Scientist: The target is a GRAM domain-containing protein from a Bacteroidales bacterium: MKTDKNNAMRIHLLPNETVVKASESKHHKGKDAVMGKLILTNQRILFTDSENAQILLSIFPNCIQEVLPYHTGIFTSKGLEVVLKDGNTVRFTMGNVSDWTRLINKMY

The starting binder is a nanobody: QVQLVESGGGSVQAGGSLRLSCVASGDTSSIYTMGWFRQAPGKEREGVAALSTRSGRTYYADSVKGRFTVSLDNAKNTVYLQMNSLKPEDTALYYCAASTLKFSISIDPEDYAYWGQGTQVTVSA

Predicted structure:
């Protein structure tokens, strides 16, 4: 399914779902990192490939336990660790981490 | 309205220990995180430790990991900071703070709504 914008959004959003914030991001799996885009909507947190063509992760608010600061072992990469209610964690690095934190607390 | 009152500051030699206390009073029903911050002369206020009042989950600044422990006594509405292996660079005015953010455990001072007046900790060589 295609959107009105070229590469801005090719993924299928849920009914009444709107994008609130999006930025380049890395999803960290152990020592590996996958480049993509982190997207906050009014209904969930999404991680997509860099072209917004495929949803790689979908995190609904009722699955979130807590969100903590995260950074890799070098000075500069900052992000968030999302602790899920099932005990699993998902780790992202991105710019403007405090804005993400604030929006997550406000939206959900 | 929430009031926070710190105590337990003082002077100690390097290698020593201190325990700070922070008593919370007022309407604490929307306080989800308690935090400790510090400000050394000529430096900006920095986060030290935080604790979720719901889960007990903690977060520490890298500079204090393994040396400092934050804990909570719900019955007394009191959060503690146990500081071990103190160093001269730990010298600062230490503040207790409370956050109303529902999900986030953070040591960013902008995430905190209520602040105590601070208690001085001085560590001599």
């Amino acid at each position: 399914m295609k959107t009105d914008k070229n590469n801005a959004m090719r993924i299928h959003l849920l009914p009444n779902e709107t994008v609130v914030k999006a930025s380049e991001s890395k999803h960290h799996k152990g020592k590996d990192a996958v480049m993509g885009k982190l997207i906050l909507t009014n209904q969930r947190i999404l991680f997509t490939d860099s072209e917004n063509a495929q949803i790689l992760l979908s995190i609904f608010p009722n699955c979130i336990q807590e969100v903590l600061p995260y950074h890799t072992g070098i000075f500069t990469s900052k992000g968030l660790e999302v602790v899920l209610k099932d005990g699993n964690t998902v780790r992202f690095t991105m710019g403007n981490v405090s804005d993400w934190t604030r929006l997550i607390n406000k939206m959900y | 309205q929430v009031q926070l009152v710190e105590s337990g500051g003082g002077s100690v030699q390097a290698g020593g220990s201190l325990r700070l206390s922070c008593v919370a009073s007022g309407d604490t029903s929307s306080i989800y995180t308690m935090g400790w911050f510090r400000q050394a002369p000529g430096k900006e206020r920095e986060g030290v430790a935080a604790l979720s009042t719901r889960s007990g989950r903690t977060y520490y600044a890298d500079s204090v990991k393994g040396r400092f422990t934050v804990s909570l006594d719900n019955a007394k509405n009191t959060v503690y900071l146990q500081m071990n292996s103190l160093k001269p660079e730990d010298t600062a005015l230490y503040y207790c703070a409370a956050s109303t953010l529902k999900f986030s455990i953070s040591i960013d001072p902008e995430d905190y709504a209520y602040w105590g007046q601070g208690t001085q900790v001085t560590v001599s060589a």

How does it sit?

Colleague: The structures and binding outcomes here are all computed predictions, not measurements. Numbering runs sequentially along each chain, without an antibody scheme.

In the binder's CDR3 loop, F103 and I105 form backbone hydrogen bonds with V67 on a target strand, while binder L101 and S104 meet N105 on a target helix. In CDR2, S52, S55 and R57 converge on target E66, and Y59 rests against target L68 and P69. Framework D62 hydrogen-bonds to target H71.

Scientist: The starting design is our first reference. Binder S104 hydrogen-bonds to target N105. Is the binder worse after S104A?

Colleague: No, it is predicted to bind about the same, so the reference stays. Alanine touches target V67 and T101, and its backbone bonds to N105. Other contacts shift, including a new salt bridge from binder D108 to target R102. The hydroxyl seems dispensable.

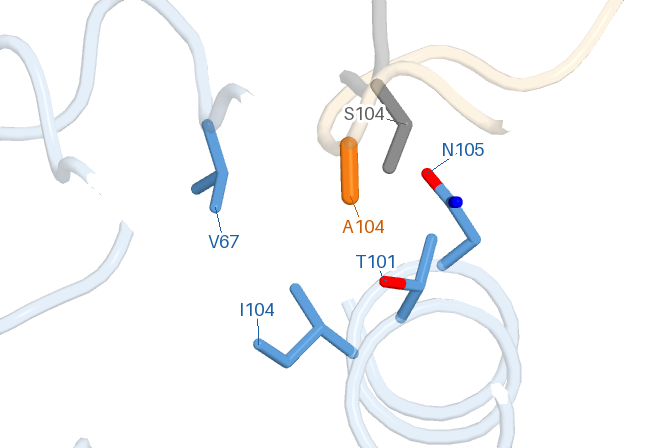
S104A beside target V67, T101, I104 and N105, with the old side chain gray, the new one orange and target residues blue. Dashes in these pictures mark polar contacts in a single prediction; the discussion ignores those that don't recur across predictions.

Scientist: Binder S55 hydrogen-bonds to target E66. Does S55D retain, exceed or fall short of the reference's binding?

Colleague: It falls short in the prediction. No reliable pose emerges, but an aspartate beside a glutamate would plausibly replace a hydrogen bond with repulsion.

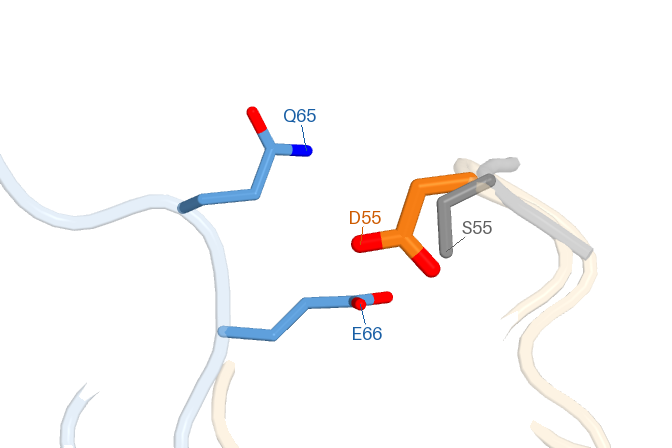
S55D laid onto the earlier design's pose, near target Q65 and E66.

Scientist: K102 in CDR3 only grazes target N105. Is K102Q bad news for binding?

Colleague: Yes, predicted binding suffers, and the placement is uncertain. The mutation removes a positive charge, but that faint contact doesn't explain the loss.

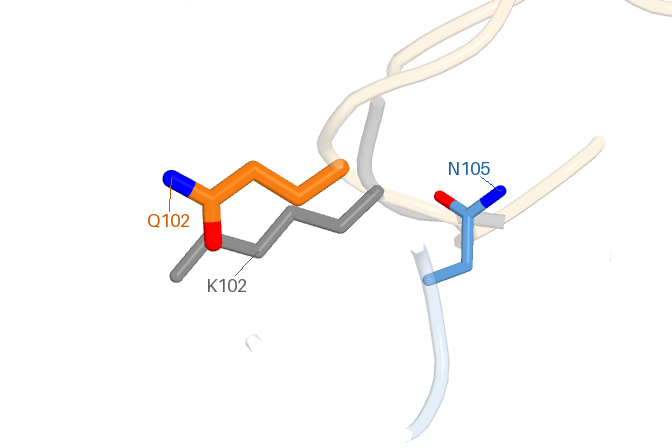
K102Q beside target N105.

Scientist: Binder L101 leans on target N105. Does L101F make a worse binder than the reference?

Colleague: Yes, it is expected to bind worse. Its contacts are unresolved, though a rigid aromatic ring may fit against the helix less easily than leucine.

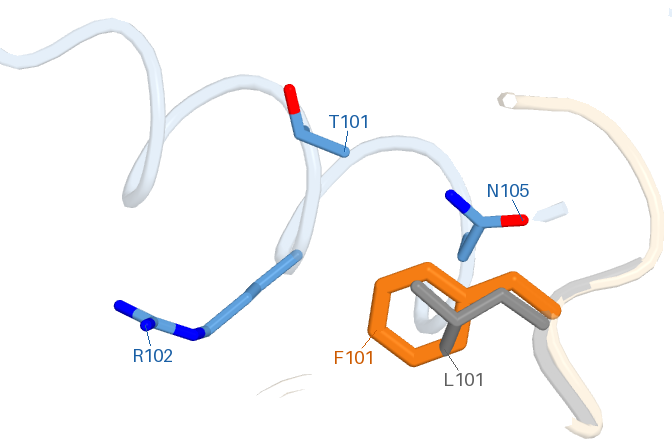
L101F with target T101, R102 and N105.

Scientist: R54 in CDR2 brushes target Q65 and E66. Does R54E match, beat or trail the reference?

Colleague: It trails in modelled binding, with no dependable pose. Reversing the charge near target E66 could be costly even without close contact, since charges act at a distance.

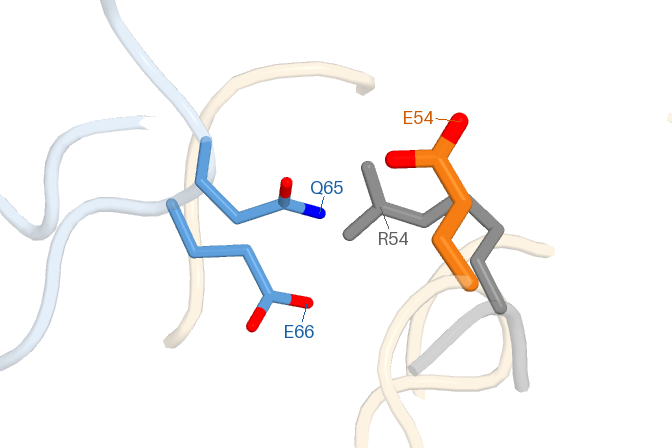
R54E overlaid on the earlier pose, with target Q65 and E66.

Scientist: This round pairs S55G with S104D. The serines hydrogen-bond to target E66 and N105, respectively. Frankly, is that bad news?

Colleague: Yes, computed binding drops, and the arrangement is unclear. Glycine removes a bonding hydroxyl, while aspartate may bring charge against nonpolar target V67. Either could be responsible.

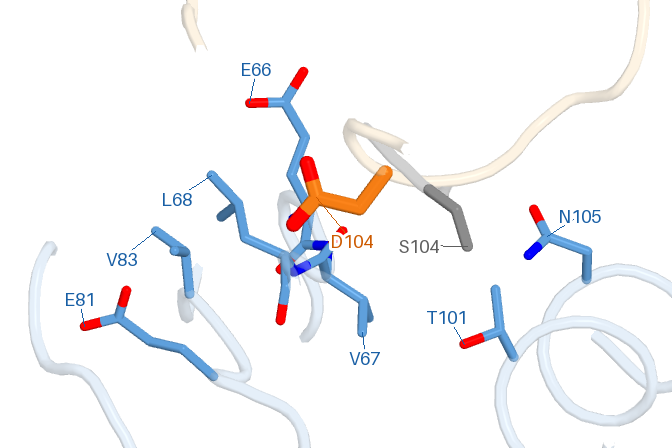
S104D in the variant laid onto the earlier pose, with target residues including E66, V67, T101 and N105.

Scientist: Now S104A comes with I105W. Binder S104 bonds to target N105, while I105 lies against target E66 and L68 and pairs with V67's backbone. Is this binder worse?

Colleague: No, it is predicted to bind better and becomes the reference. Binder W105 keeps the backbone pairing, hydrogen-bonds to target E66 and covers L68 and P69. Binder A104 nestles against target V67, T101 and I104. Binder F103 trades side-chain contact with target N105 for P61 and V67, binder Y59 reaches target H71, and binder R57 loses its salt bridge to target E66.

Since S104A alone is neutral, tryptophan probably drives the gain, offering both a broad ring and a hydrogen-bond donor, though the mutations may cooperate.

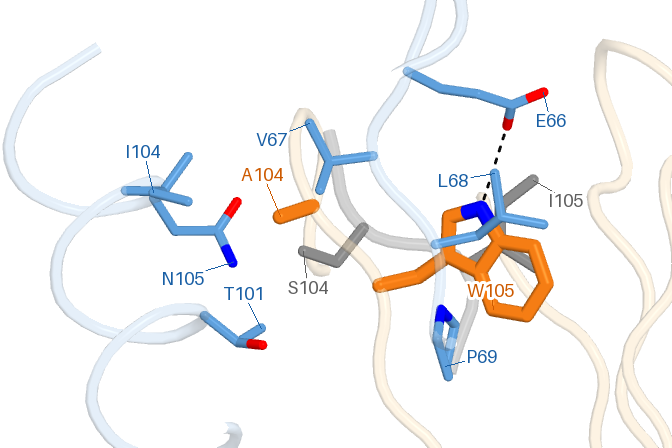
I105W and S104A with target E66, V67, L68, P69, T101, I104 and N105.

Scientist: Binder S55 still bonds to target E66. Does S55P retain, exceed or fall short of the new reference's binding?

Colleague: It is predicted to fall far short, without a settled pose. Proline lacks the hydroxyl and restricts the backbone, so it may also distort CDR2.

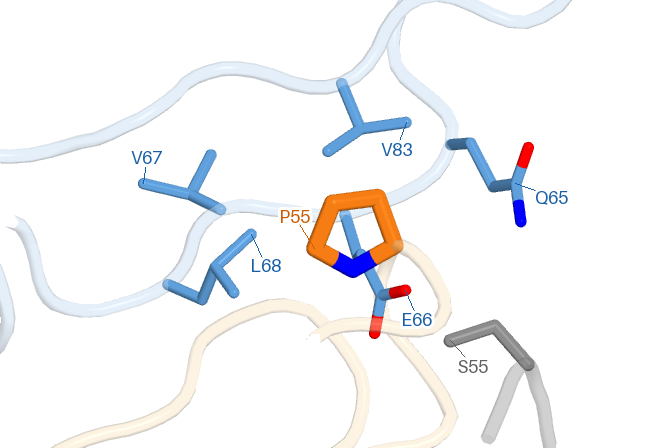
S55P placed on the earlier pose, with target Q65, E66, V67, L68 and V83.

Scientist: Binder F103 contacts target P61, I64, V67, I104 and Y108, and binder W105 engages the target strand from E66 to P69. Is F103V with W105K bad news?

Colleague: Yes, predicted binding suffers badly, and the new contacts can't be assigned. Losing both rings probably strips away much of the nonpolar packing, but their separate shares are unknown.

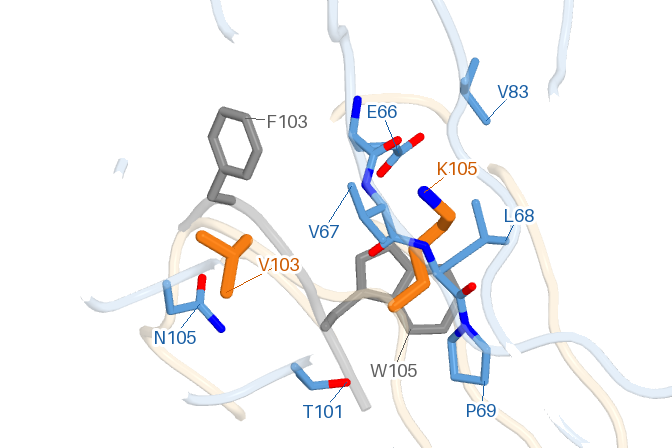
F103V and W105K on the earlier pose, with target residues including E66, V67, L68 and P69.

Scientist: Binder S52 bonds to target E66, and binder A104 sits against target V67, T101 and I104. Is the binder worse after S52K plus A104I?

Colleague: Yes, far worse in the prediction, with no trustworthy placement. Lysine may be too long to replace serine despite its attractive charge, and isoleucine may crowd the helix. This round can't separate them.

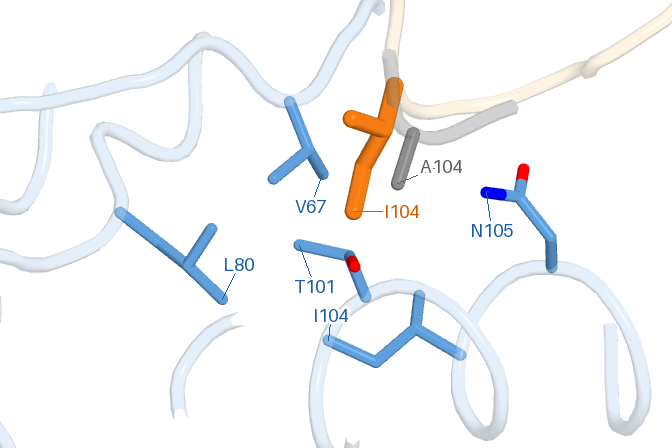
A104I among target V67, L80, T101, I104 and N105.

Scientist: Take A104L alone, at that same contact with target V67, T101 and I104. Does binding hold, rise or fall?

Colleague: Modelled binding falls steeply. The pose is uncertain, but the likely lesson is that a space suited to a methyl group can't take leucine.

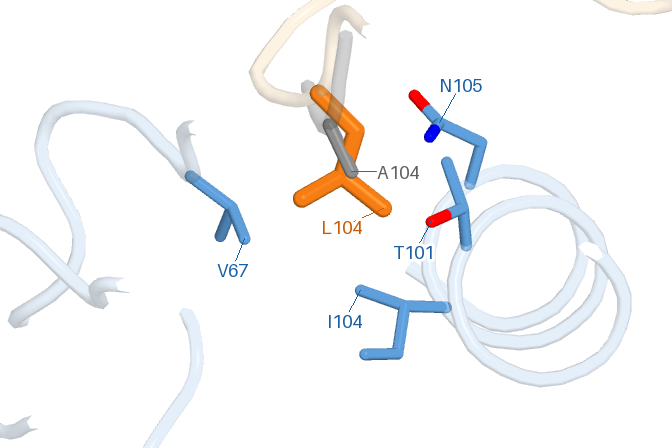
A104L with target V67, T101, I104 and N105.

Scientist: E110 in CDR3 forms a salt bridge with target R102. Honestly, is E110P bad news?

Colleague: No, good news: predicted binding rises, and E110P joins the reference. Proline makes no lasting target contact, and binder D108 and D111 also lose their salt bridges to target R102. The contacts don't explain the gain, though proline might favor a useful loop shape.

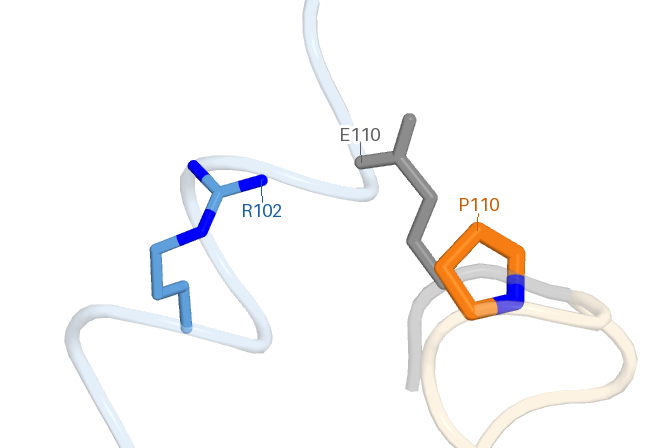
E110P beside target R102.

Scientist: With binder P110 in place, A104 still touches target V67, T101 and I104. Does A104L make this binder worse?

Colleague: Yes, it is predicted to bind far worse, again with no clear pose. The apparent size limit holds in both backgrounds.

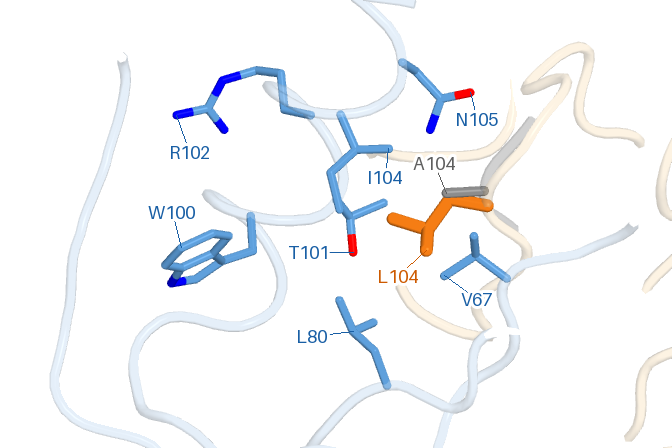
A104L with target residues including V67, L80, W100, T101 and I104.

Scientist: Binder A104 also bonds to target N105 through its backbone. Does A104P retain, exceed or fall short of the reference?

Colleague: Its computed binding falls far short, and its contacts are undetermined. Proline is compact, but it lacks a backbone NH and could disturb that bond or the neighboring pairing with target V67.

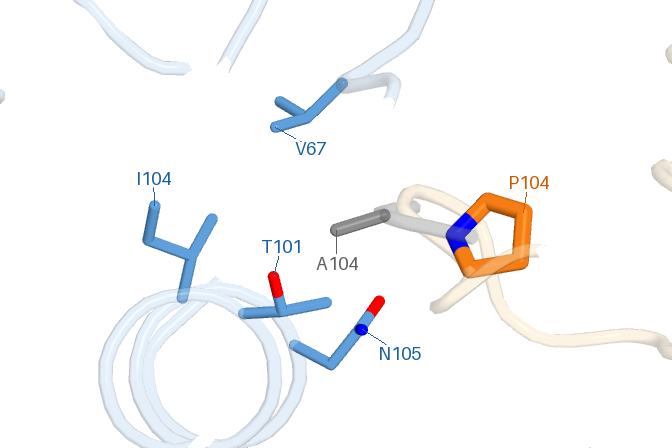
A104P beside target V67, T101, I104 and N105.

Scientist: Binder Y59 rests on target P69 and H71 and hydrogen-bonds to the latter. D108 in CDR3 just skims target S98. Is Y59K with D108N bad news?

Colleague: Yes, expected binding drops sharply, leaving no convincing pose. Lysine gives up a flat ring and asparagine gives up a charge. Either loss might matter.

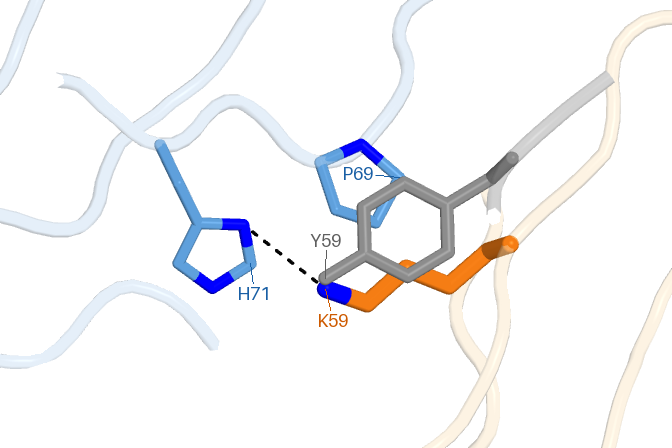
Y59K beside target P69 and H71.

Scientist: What about D108P alone, replacing that slight contact with target S98? Is it a worse binder?

Colleague: Yes, much worse by prediction, and it can't be placed reliably. So small a contact doesn't account for that. The aspartate may support CDR3's shape, or proline may bend the loop unfavorably.

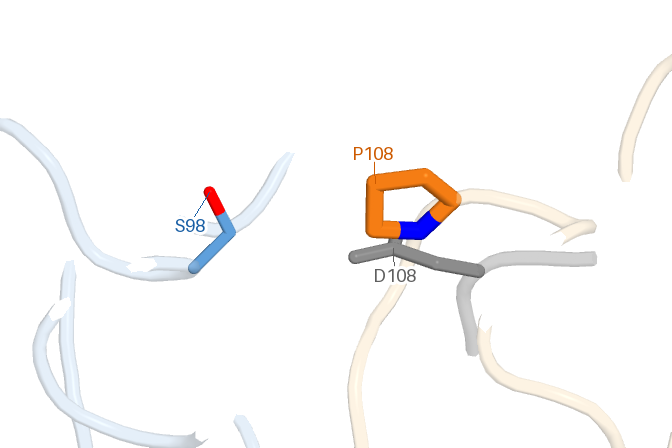
D108P beside target S98.

Scientist: Y59H replaces the binder tyrosine that touches target P69 and bonds to H71. Does it match, exceed or trail the reference?

Colleague: It exceeds it in predicted binding and is carried forward. Histidine still lies against target P69 and H71, without the hydrogen bond. A smaller ring may fit more comfortably, though the contacts alone don't show why.

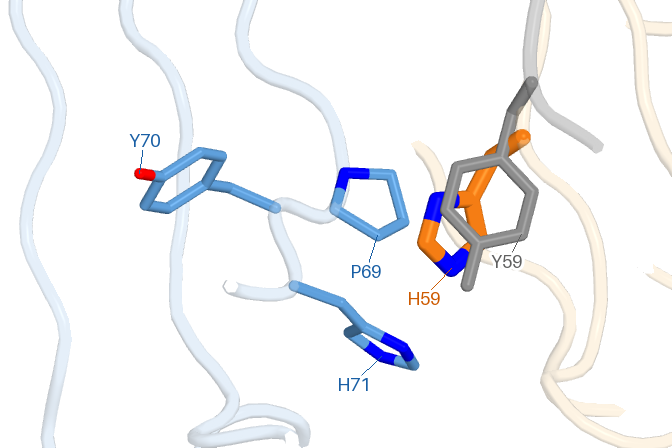
Y59H with target P69, Y70 and H71.

Scientist: Binder S55 bonds to target E66, while binder P110 has no persistent partner. Is S55W with P110E bad news?

Colleague: Yes, modelled binding suffers greatly, and the pose is unresolved. Tryptophan removes the hydroxyl and adds bulk near target E66, while P110E undoes an earlier gain. Both may contribute.

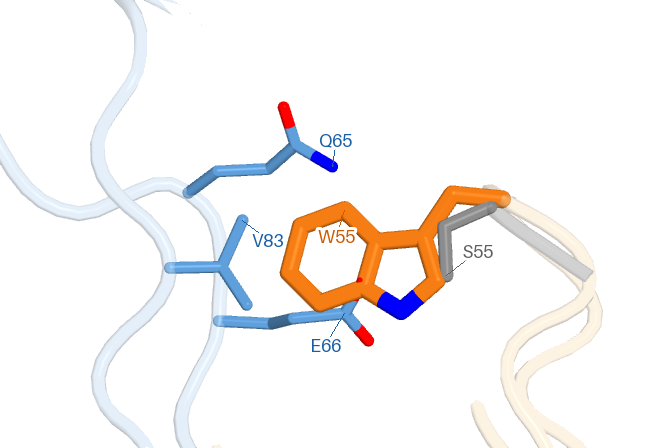
S55W superimposed on the earlier pose, with target Q65, E66 and V83.

Scientist: Which design comes out best overall?

Colleague: The one carrying Y59H, S104A, I105W and E110P. It is predicted to bind far better than the start, with moderate confidence in its interface. Its sequence is: QVQLVESGGGSVQAGGSLRLSCVASGDTSSIYTMGWFRQAPGKEREGVAALSTRSGRTHYADSVKGRFTVSLDNAKNTVYLQMNSLKPEDTALYYCAASTLKFAWSIDPPDYAYWGQGTQVTVSA

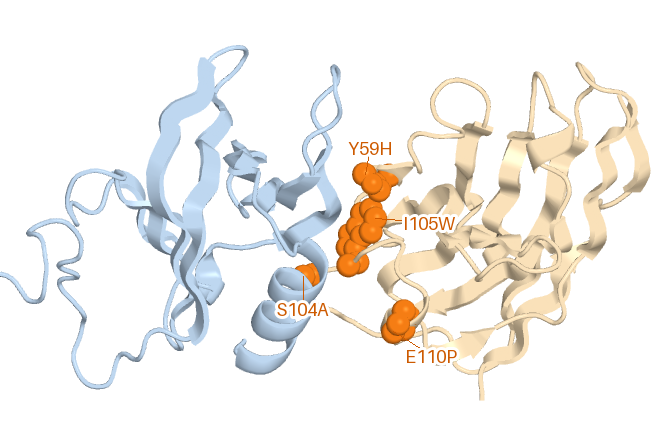
The whole final complex, with the target pale blue, the binder pale orange and side chains that differ from the start as orange spheres.

Scientist: So what does this target want from a binder?

Colleague: The predictions favor a CDR3 that pairs with the backbone of target V67 and presents two aromatic residues around a small one. Binder F103 covers the nonpolar patch around target I64 and Y108, and binder W105 spans target L68 and P69 while bonding to E66. Between them, position 104 suits alanine, or serine in the starting design, but not leucine or proline. Nearby, binder L101 and K102 fare better than their tested replacements.

In CDR2, the predictions favor small hydrogen-bond donors at 52 and 55 facing target E66, with firmer evidence for 55, and disfavor acidic residues at 54 and 55. Histidine at binder 59 suits target P69 and H71. Binder R57, against target L68 and V83, and binder D62, bonding to target H71 and T76, complete the interface, though neither is varied.

Residues with little contact matter too: the predictions favor proline at binder 110 but strongly disfavor it at 108, which suggests that loop shape can count for more than an extra salt bridge.